Antibody design against peptidyl-prolyl cis-trans isomerase-like 4

The target is peptidyl-prolyl cis-trans isomerase-like 4 from Sphingobacteriaceae, possibly a single domain of it.

Target sequence: MTKLFVVGFPRDMDKTELLELFSLHGLVDLVTVVTDKETDVSLGYGFIHMNDEAGARRAIAALDGAEIDDRKISVRVADNKNAPVAPTPPPVKKKRPRRTF

Starting antibody Fv, numbered sequentially along each chain: VH: QVQLVQSGGEVKKPGASVKVSCKASGYNANIRNISWVRQAPGQGLEWMGWIVRPTGATKYAQKVQGRVSMTIDTHTSTANMELRSLRSDDTAVYYCAKNTLHPLDGLIIFSISVWGQGTTVTVSS VL: DVVMTQSPLSLPVTLGQPASISCRSSQSLVDSHGKTYLSWFQQRPGQSPRRLIYKLSRRSSGVPDRFSGSGSGTDFTLKISRVEAEDVGVYYCMQSIQETNTFGGGTKVEIK

Here is the predicted structure of the unmutated complex.
Amino acid sequence: MTKLFVVGFPRDMDKTELLELFSLHGLVDLVTVVTDKETDVSLGYGFIHMNDEAGARRAIAALDGAEIDDRKISVRVADNKNAPVAPTPPPVKKKRPRRTF
Amino acid sequence: QVQLVQSGGEVKKPGASVKVSCKASGYNANIRNISWVRQAPGQGLEWMGWIVRPTGATKYAQKVQGRVSMTIDTHTSTANMELRSLRSDDTAVYYCAKNTLHPLDGLIIFSISVWGQGTTVTVSS
Amino acid sequence: DVVMTQSPLSLPVTLGQPASISCRSSQSLVDSHGKTYLSWFQQRPGQSPRRLIYKLSRRSSGVPDRFSGSGSGTDFTLKISRVEAEDVGVYYCMQSIQETNTFGGGTKVEIK
Repeated sequence: MTKLFVVGFPRDMDKTELLELFSLHGLVDLVTVVTDKETDVSLGYGFIHMNDEAGARRAIAALDGAEIDDRKISVRVADNKNAPVAPTPPPVKKKRPRRTF
Repeated sequence: QVQLVQSGGEVKKPGASVKVSCKASGYNANIRNISWVRQAPGQGLEWMGWIVRPTGATKYAQKVQGRVSMTIDTHTSTANMELRSLRSDDTAVYYCAKNTLHPLDGLIIFSISVWGQGTTVTVSS
Repeated sequence: DVVMTQSPLSLPVTLGQPASISCRSSQSLVDSHGKTYLSWFQQRPGQSPRRLIYKLSRRSSGVPDRFSGSGSGTDFTLKISRVEAEDVGVYYCMQSIQETNTFGGGTKVEIK
């Protein structure tokens, strides 16, 4: 299992959409979207647990630096010691071919 | 802001090929996903296809399938579209455009956001 | 492919008056999450297109608030609340619900 840290995705993108996106690259074990405690609104970052490292590498290659709804996202392996840093708020927010992305 | 600057206009004979270049510059200039759209004189916009990095995957409009090739060179932040076996009805302004990705039901869909200035390609005998 | 149909083809407008452009799709542009994948582009005379609206109703950065998008599954409207001289040009809708994109035929806005 490889845990990915994903930052910068649109605030209206939910767990299911992230699951669909990352599942194109490998088997996904778990998706977590970090939300504001009071409002339950997405903070635009979260974690994707990929079943294996190969899938994780494919996901990073495909998605790191991609733009979703005019938002550039980052995808990297999560470090056990790193707490996620809250992303920059969006300003006052991307299909690849099937099986090839 | 990203700017897309295209190569200059070209005049070609039927049966020739043309290569239109599209270079990203400005903040966050790294090219990942590019769409190509053309516009014949006095006509509307016609989607031609897209290319995505890092896989190099492409999707082409059926009308140009088999005659078109799209590439991205990340070292130069340059996208290229080559159209072969030119015909008079390929006379058009060719635009590159930056894609925005959105996930959809296990697919990745591209939407067009920022456009280049256009490149006029004239095919005449 | 999804067919996009615009009306009217030509829209003469009076400065300061509202204008409305219609777009219809041959199938729904709504995904399984309730999001609508319709965009509007403006092409001023002699210029490249620019995006006005994406995901049905979201204005791109720098687009005046007199532009608004609305609609339902297959029927969409771009409204200009108060037409200005700089709004002359051709307006296109575009679907992005499929791996391909298709544009409407365009609506030419011109001052009476």

All structures and outcomes here are predictions from a structural model, plausible but untested by experiment.

Q: How does the starting design respond to heavy-chain Pro54 to Val in CDR-H2, together with Phe110 to Glu in CDR-H3?

A: Predicted affinity is far lower. Pro54 rests against the target's helical Ala61 and Ala62, while Phe110 lies along target Lys95 and Arg96. The variant cannot be placed reliably, so its contacts are unknown. Glutamate might suit those basic residues, but it lacks the ring's broad surface, and valine frees a backbone that proline constrains. Either could be responsible.

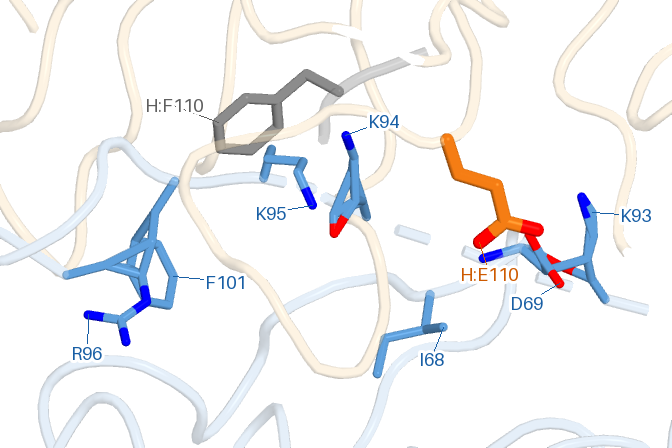
Heavy-chain Phe110 to Glu, overlaid on the earlier pose near target Lys95 and Arg96, with the old side chain gray, the new one orange and target residues blue. Dashes in these pictures mark polar contacts in a single prediction; the discussion ignores those that don't recur across predictions.

Q: What about heavy-chain Leu101 to Glu and Gly106 to Glu, both in CDR-H3?

A: This variant ranks far worse. Leu101 forms backbone hydrogen bonds with target Glu67, Asp69 and Lys94, and nestles against target Ile68 and Phe101. Gly106 only grazes target Glu20 and Leu24. No dependable pose emerges, but both substitutions would bring negative charge toward acidic and hydrophobic residues, a likely mismatch.

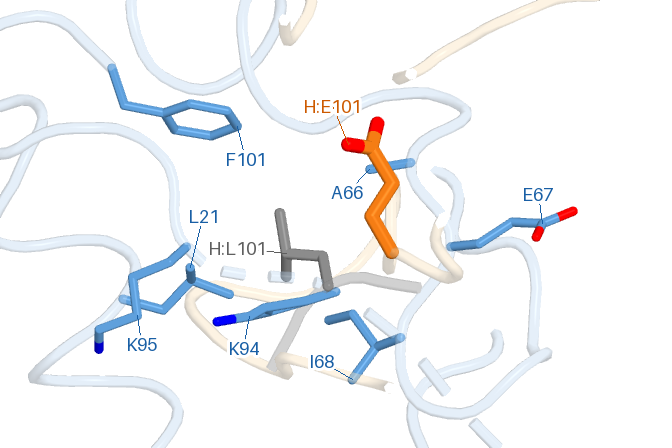
Heavy-chain Leu101 to Glu, overlaid on the earlier pose near target Glu67, Ile68 and Phe101.

Q: What happens with heavy-chain Leu101 to Phe and Phe110 to Asn?

A: Predicted affinity is again far lower, and the binding arrangement is uncertain. A rigid ring may not fit where leucine meets target Ile68, and a small, polar asparagine may poorly replace the ring beside target Lys95 and Arg96. The two effects cannot be separated.

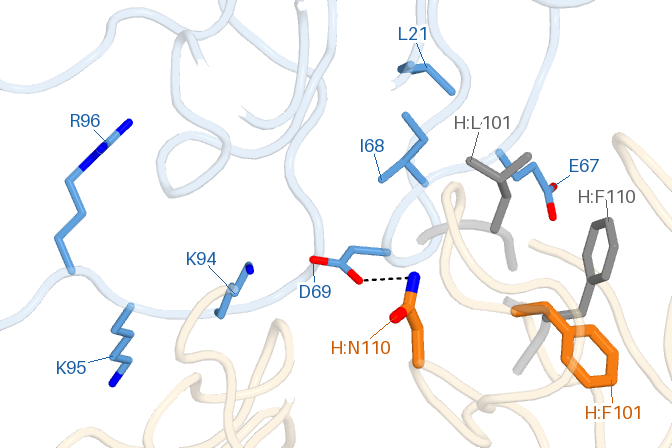
Heavy-chain Leu101 to Phe and Phe110 to Asn, with target Ile68, Lys95 and Arg96.

Q: How do heavy-chain Val52 to Pro and Thr55 to Ala fare in CDR-H2?

A: The pair ranks worse than the starting design. Both original residues touch Phe101 at the target's C-terminus. Proline could distort the loop and alanine offers less surface, although without a trustworthy pose these remain guesses.

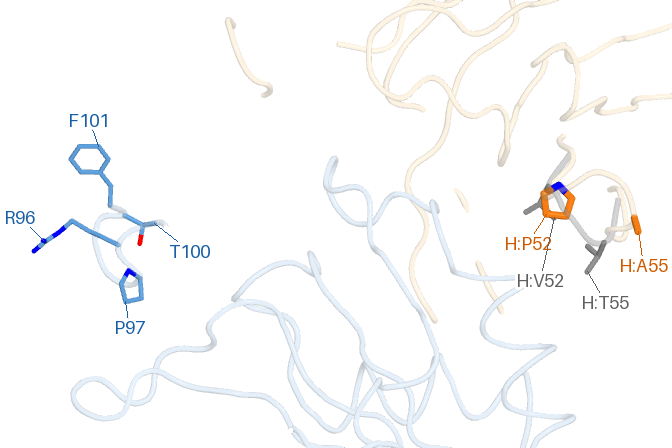
Heavy-chain Val52 to Pro and Thr55 to Ala, with target Pro97 and Phe101.

Q: What does heavy-chain Leu101 to Ile do on its own?

A: Predicted affinity is higher, and this variant becomes the current lead. Isoleucine keeps the backbone hydrogen bond to target Glu67 and the contact with Ile68, but loses the bonds to Asp69 and Lys94. As the pose shifts, it lets go of target Phe101, as do heavy-chain Val52, Thr55 and Ile108. Meanwhile, heavy-chain Thr100 meets target Glu67 and light-chain Tyr54 meets target Asp69.

Branching close to the backbone favors an extended conformation, which may help isoleucine pair with the target's strand. The hold on the target's last residue appears dispensable.

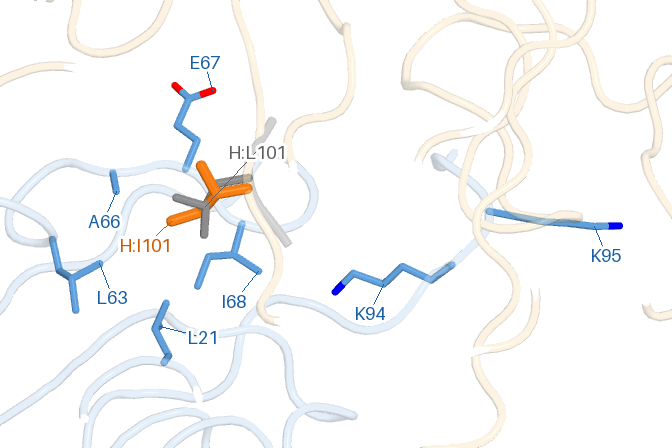
Heavy-chain Leu101 to Ile, with target Ala66, Glu67 and Ile68.

Q: How does the current lead take heavy-chain Leu104 to Phe and Asp105 to Val in CDR-H3?

A: It ranks far worse with them. Leu104 only brushes target Glu20, and Asp105 sits unfavorably close to that same negative charge. Valine removes the repulsion, yet the variant finds no convincing pose. More hydrophobic side chains may be a poor match for this charged spot.

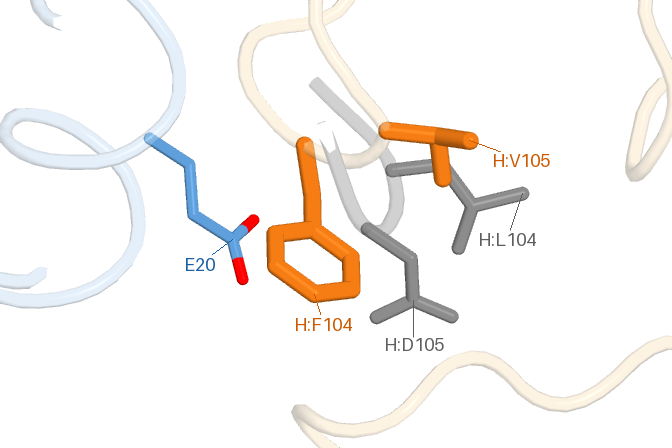
Heavy-chain Leu104 to Phe and Asp105 to Val, overlaid on the earlier pose near target Glu20.

Q: What is the effect of heavy-chain Pro103 to Val in CDR-H3?

A: Predicted affinity is lower. Proline lies against target Met13, Glu20 and Leu21, whereas valine trades Met13 for Leu24. The pose moves, heavy-chain Ile108 loses target Leu21, and light-chain Lys55 loses its salt bridge to target Asp12. Proline's ring probably holds the loop in a shape that supports these other contacts.

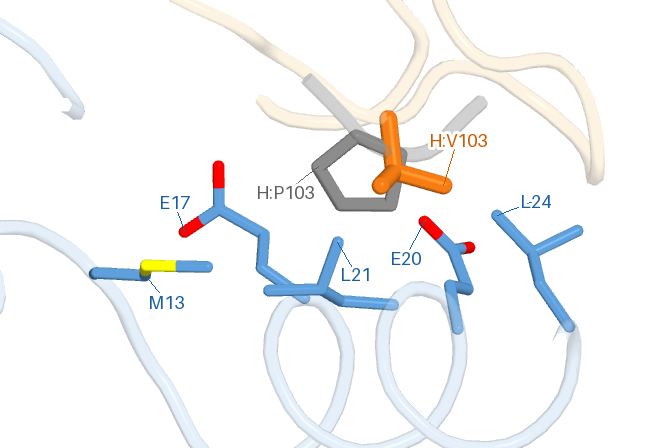
Heavy-chain Pro103 to Val, with target Met13, Glu20, Leu21 and Leu24.

Q: What follows from heavy-chain Thr100 to Ser and Asp105 to Asn, both in CDR-H3?

A: The variant ranks better and takes over as the current lead, with Ile101 retained. Threonine leans on target Glu67, while the smaller serine hydrogen-bonds to both the backbone and side chain of target Asp70. Asn105 has no lasting target contact, but it removes the like charge near target Glu20 while staying polar. New hydrogen bonds and reduced repulsion could each contribute.

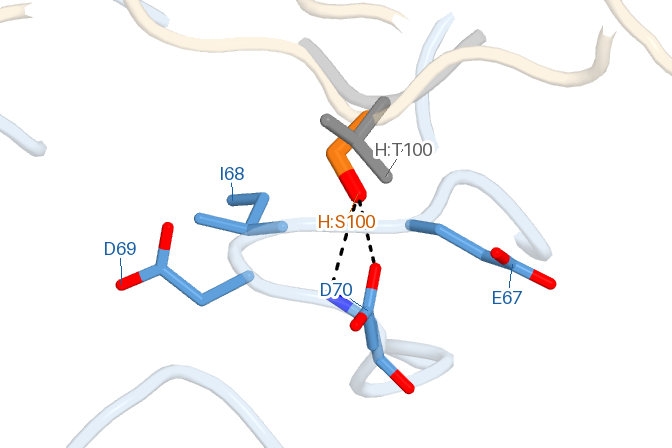
Heavy-chain Thr100 to Ser, with target Glu67, Ile68, Asp69 and Asp70.

Q: In CDR-L1, how does light-chain His33 to Phe compare?

A: Predicted affinity is far lower than for the current lead. Histidine sits against Thr16 and Glu17 on a target helix, and in the starting design it also hydrogen-bonds to target Glu20. The variant's placement is unresolved. Phenylalanine keeps a ring but has no hydrogen-bonding nitrogens, which suggests that this acidic surface needs a polar partner.

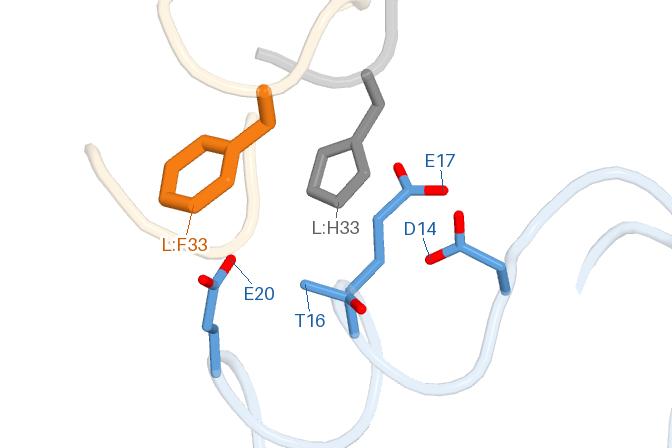
Light-chain His33 to Phe, with target Thr16, Glu17 and Glu20.

Q: What comes of heavy-chain Asn99 to Phe and Pro103 to Leu in CDR-H3?

A: The result ranks far worse, with no reliable pose. Asn99 has only a glancing contact with target Glu67, while Pro103 now fits against target Met13, Glu17, Glu20 and Leu21. Losing proline's constraint may hurt, as it seems to with valine, but the bulky phenylalanine could also disturb the loop.

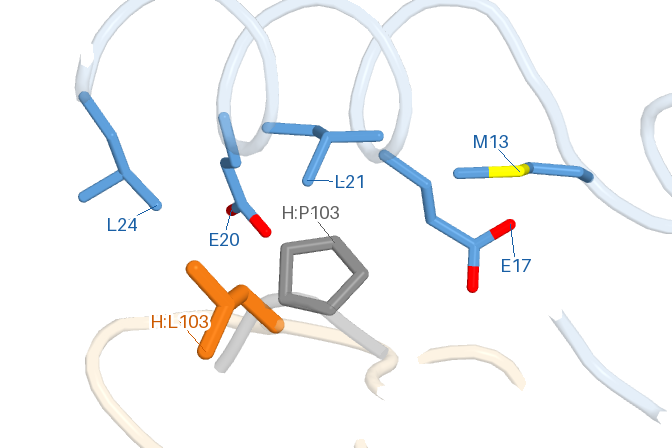
Heavy-chain Pro103 to Leu, with target Met13, Glu17, Glu20 and Leu21.

Q: What does heavy-chain Ile108 to Gly do in CDR-H3?

A: It makes predicted affinity far lower. Isoleucine covers target Leu21 and Leu24, a hydrophobic patch on the helix, and glycine keeps no stable contact. In the altered pose, heavy-chain Pro103 leaves target Glu17 and Glu20, and heavy-chain Arg32 loses its hydrogen bond to the backbone of target Ala61. The side chain at 108 seems to anchor the wider interface.

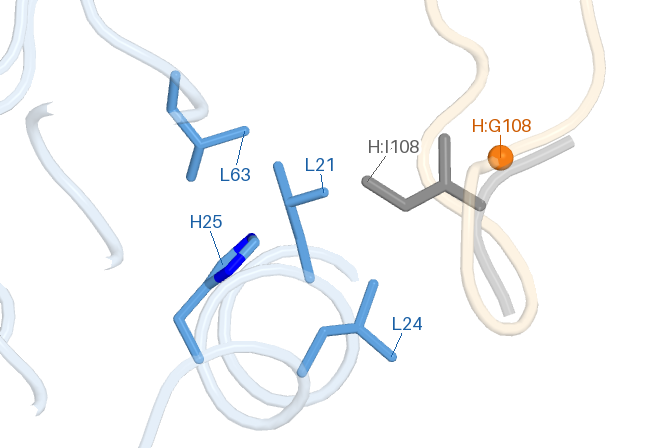
Heavy-chain Ile108 to Gly, with target Leu21, Leu24, His25 and Leu63.

Q: How does light-chain Thr100 to Pro fare in CDR-L3?

A: This variant ranks worse. Neither residue makes sustained contact with the target, so the contacts do not explain the result. An indirect effect on loop shape is possible.

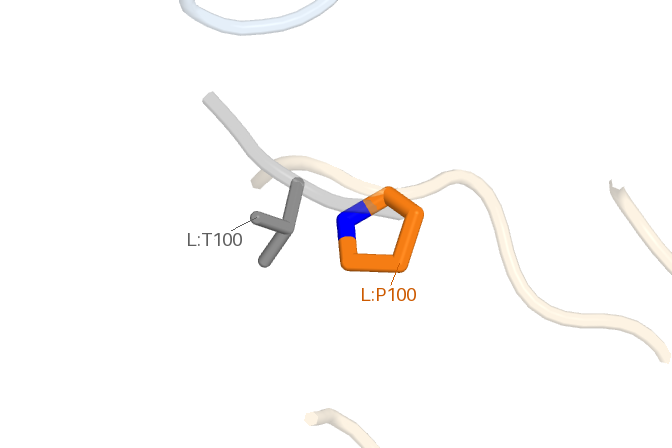
Light-chain Thr100 to Pro, with no target residue close enough to draw.

Q: What happens with heavy-chain Leu104 to Asn and Ile108 to Met?

A: Predicted affinity is far higher, and both substitutions join the current lead. Leu104 has no consistent target contact, while asparagine lightly touches target Glu20. Methionine covers target Leu21 and Leu24 as isoleucine does. Heavy-chain Asn105 gains a backbone hydrogen bond to target Glu20, although heavy-chain Pro103 loses target Met13.

A flexible methionine may fit the leucines more closely, and asparagine may suit the acidic surroundings better than leucine. Neither is tested alone, so the gain belongs to the pair.

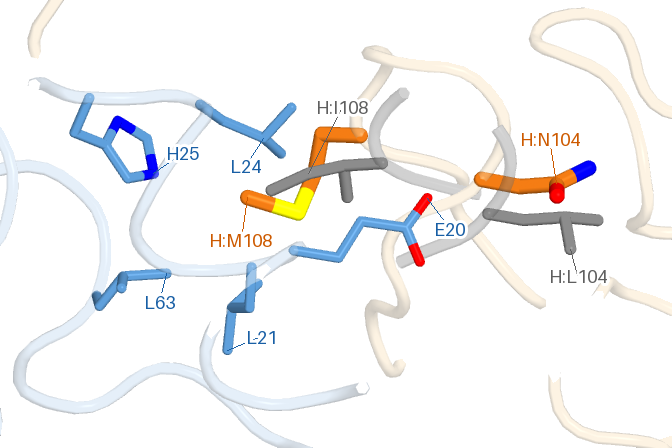
Heavy-chain Leu104 to Asn and Ile108 to Met, with target Glu20, Leu21 and Leu24.

Q: What about heavy-chain Pro103 to Arg, combined with light-chain Lys55 to Arg in CDR-L2?

A: The combination ranks far worse. Arg103 forms a salt bridge with target Glu17 and reaches Met13, but gives up proline's contacts with Glu20 and Leu21. Light-chain Arg55 keeps lysine's salt bridges to target Asp12 and Asp69.

Heavy-chain Pro54 gains target Ala62, but heavy-chain Ile101 loses target Ala66 and Ile68, and Asn105 loses its bond to target Glu20. The new salt bridge apparently cannot offset a displaced CDR-H3. Position 103 is the likelier cause, though it is not isolated here.

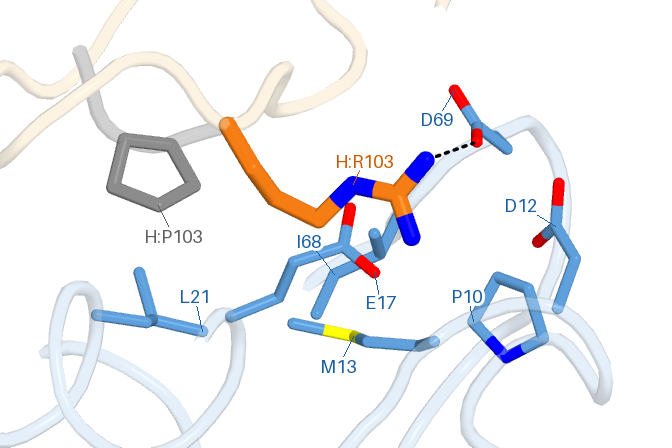
Heavy-chain Pro103 to Arg, with target Met13, Glu17 and Leu21.

Q: How does the current lead respond to heavy-chain Pro54 to Ala and Pro103 to Val?

A: Predicted affinity is lower. Ala54 keeps target Ala61 and adds Ala62, while Val103 keeps target Glu20 and Leu21 but loses Glu17. The pose shifts, and heavy-chain Gly106 gains a backbone hydrogen bond to target Glu20. However, heavy-chain Ser100 loses its bond to the target's Asp70 side chain, Ile101 leaves target Ala66, and Met108 leaves target Leu21. This echoes the effect of Val103 alone, although Ala54 may contribute.

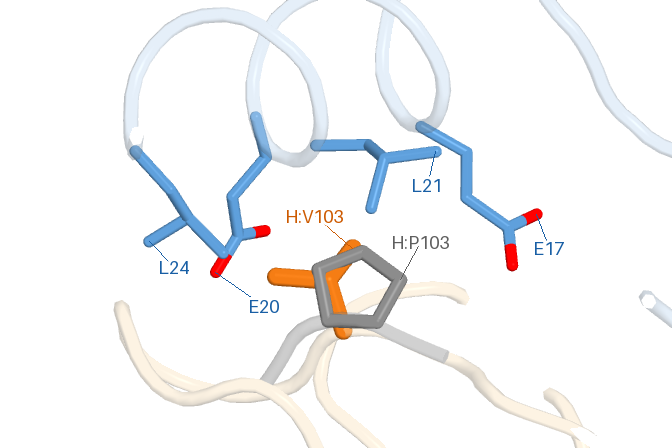
Heavy-chain Pro103 to Val, with target Glu17, Glu20, Leu21 and Leu24.

Q: What is the effect of heavy-chain Arg32 to His in CDR-H1?

A: The variant ranks about the same, and the current lead keeps arginine. Arg32 hydrogen-bonds to the backbone of target Ala61, Ala62 and Asp64, and lies across Asp64, Gly65 and Ala66. The shorter histidine retains the Asp64 bond and the contacts with Gly65 and Ala66. These may be what matters most here, with arginine's longer reach adding little.

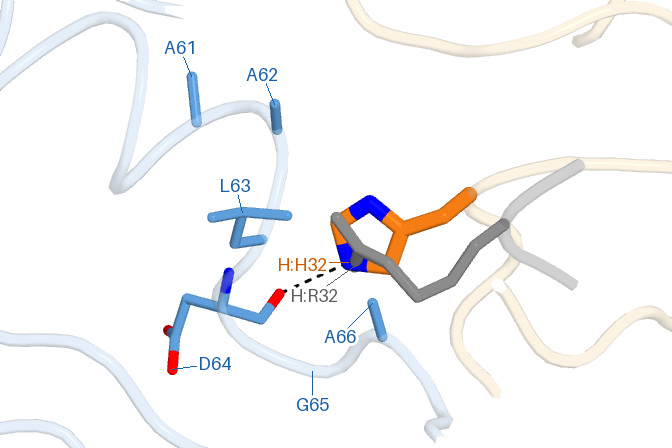
Heavy-chain Arg32 to His, with target Ala61, Ala62, Asp64, Gly65 and Ala66.

The best design overall carries heavy-chain Thr100 to Ser, Leu101 to Ile, Leu104 to Asn, Asp105 to Asn and Ile108 to Met, all in CDR-H3. Its predicted affinity is far higher than that of the starting design, and its interface is modelled with confidence.

Final sequence: VH: QVQLVQSGGEVKKPGASVKVSCKASGYNANIRNISWVRQAPGQGLEWMGWIVRPTGATKYAQKVQGRVSMTIDTHTSTANMELRSLRSDDTAVYYCAKNSIHPNNGLMIFSISVWGQGTTVTVSS VL: DVVMTQSPLSLPVTLGQPASISCRSSQSLVDSHGKTYLSWFQQRPGQSPRRLIYKLSRRSSGVPDRFSGSGSGTDFTLKISRVEAEDVGVYYCMQSIQETNTFGGGTKVEIK

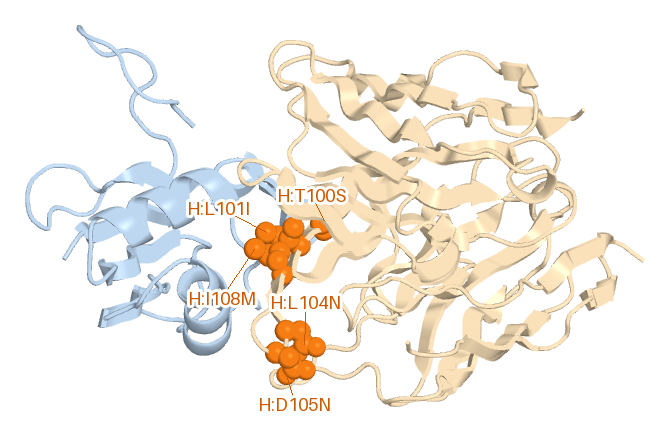
The whole final complex, with the target pale blue, the antibody pale orange and the side chains that differ from the start as orange spheres.

Against this target, the predictions favor a CDR-H3 that spans hydrophobic patches and presents neutral, polar groups to the acids around them. In the heavy chain, that means isoleucine at 101 beside target Ala66 to Ile68, proline at 103 against the helix, and a substantial hydrophobic side chain such as methionine at 108 over target Leu21 and Leu24. Serine at 100 by target Asp70 and asparagines at 104 and 105 by target Glu20 are favored too, although each is supported only as part of a pair. Position 32 accepts arginine or histidine as a hydrogen-bond donor to the target backbone.

The light chain supplies a polar His33 and much of the positive charge. Its Lys35, Arg51, Lys55 and Arg58 form modelled salt bridges across target Asp12, Glu17, Asp69 and Asp70, while heavy-chain Lys98 pairs with target Glu67. The individual worth of these bridges is untested.

The predictions argue against replacing heavy-chain Pro103, removing the side chain at heavy-chain 108, or placing phenylalanine at light-chain 33 or proline at light-chain 100. Paired substitutions also suggest avoiding added negative charge in CDR-H3 and more hydrophobic side chains beside target Glu20.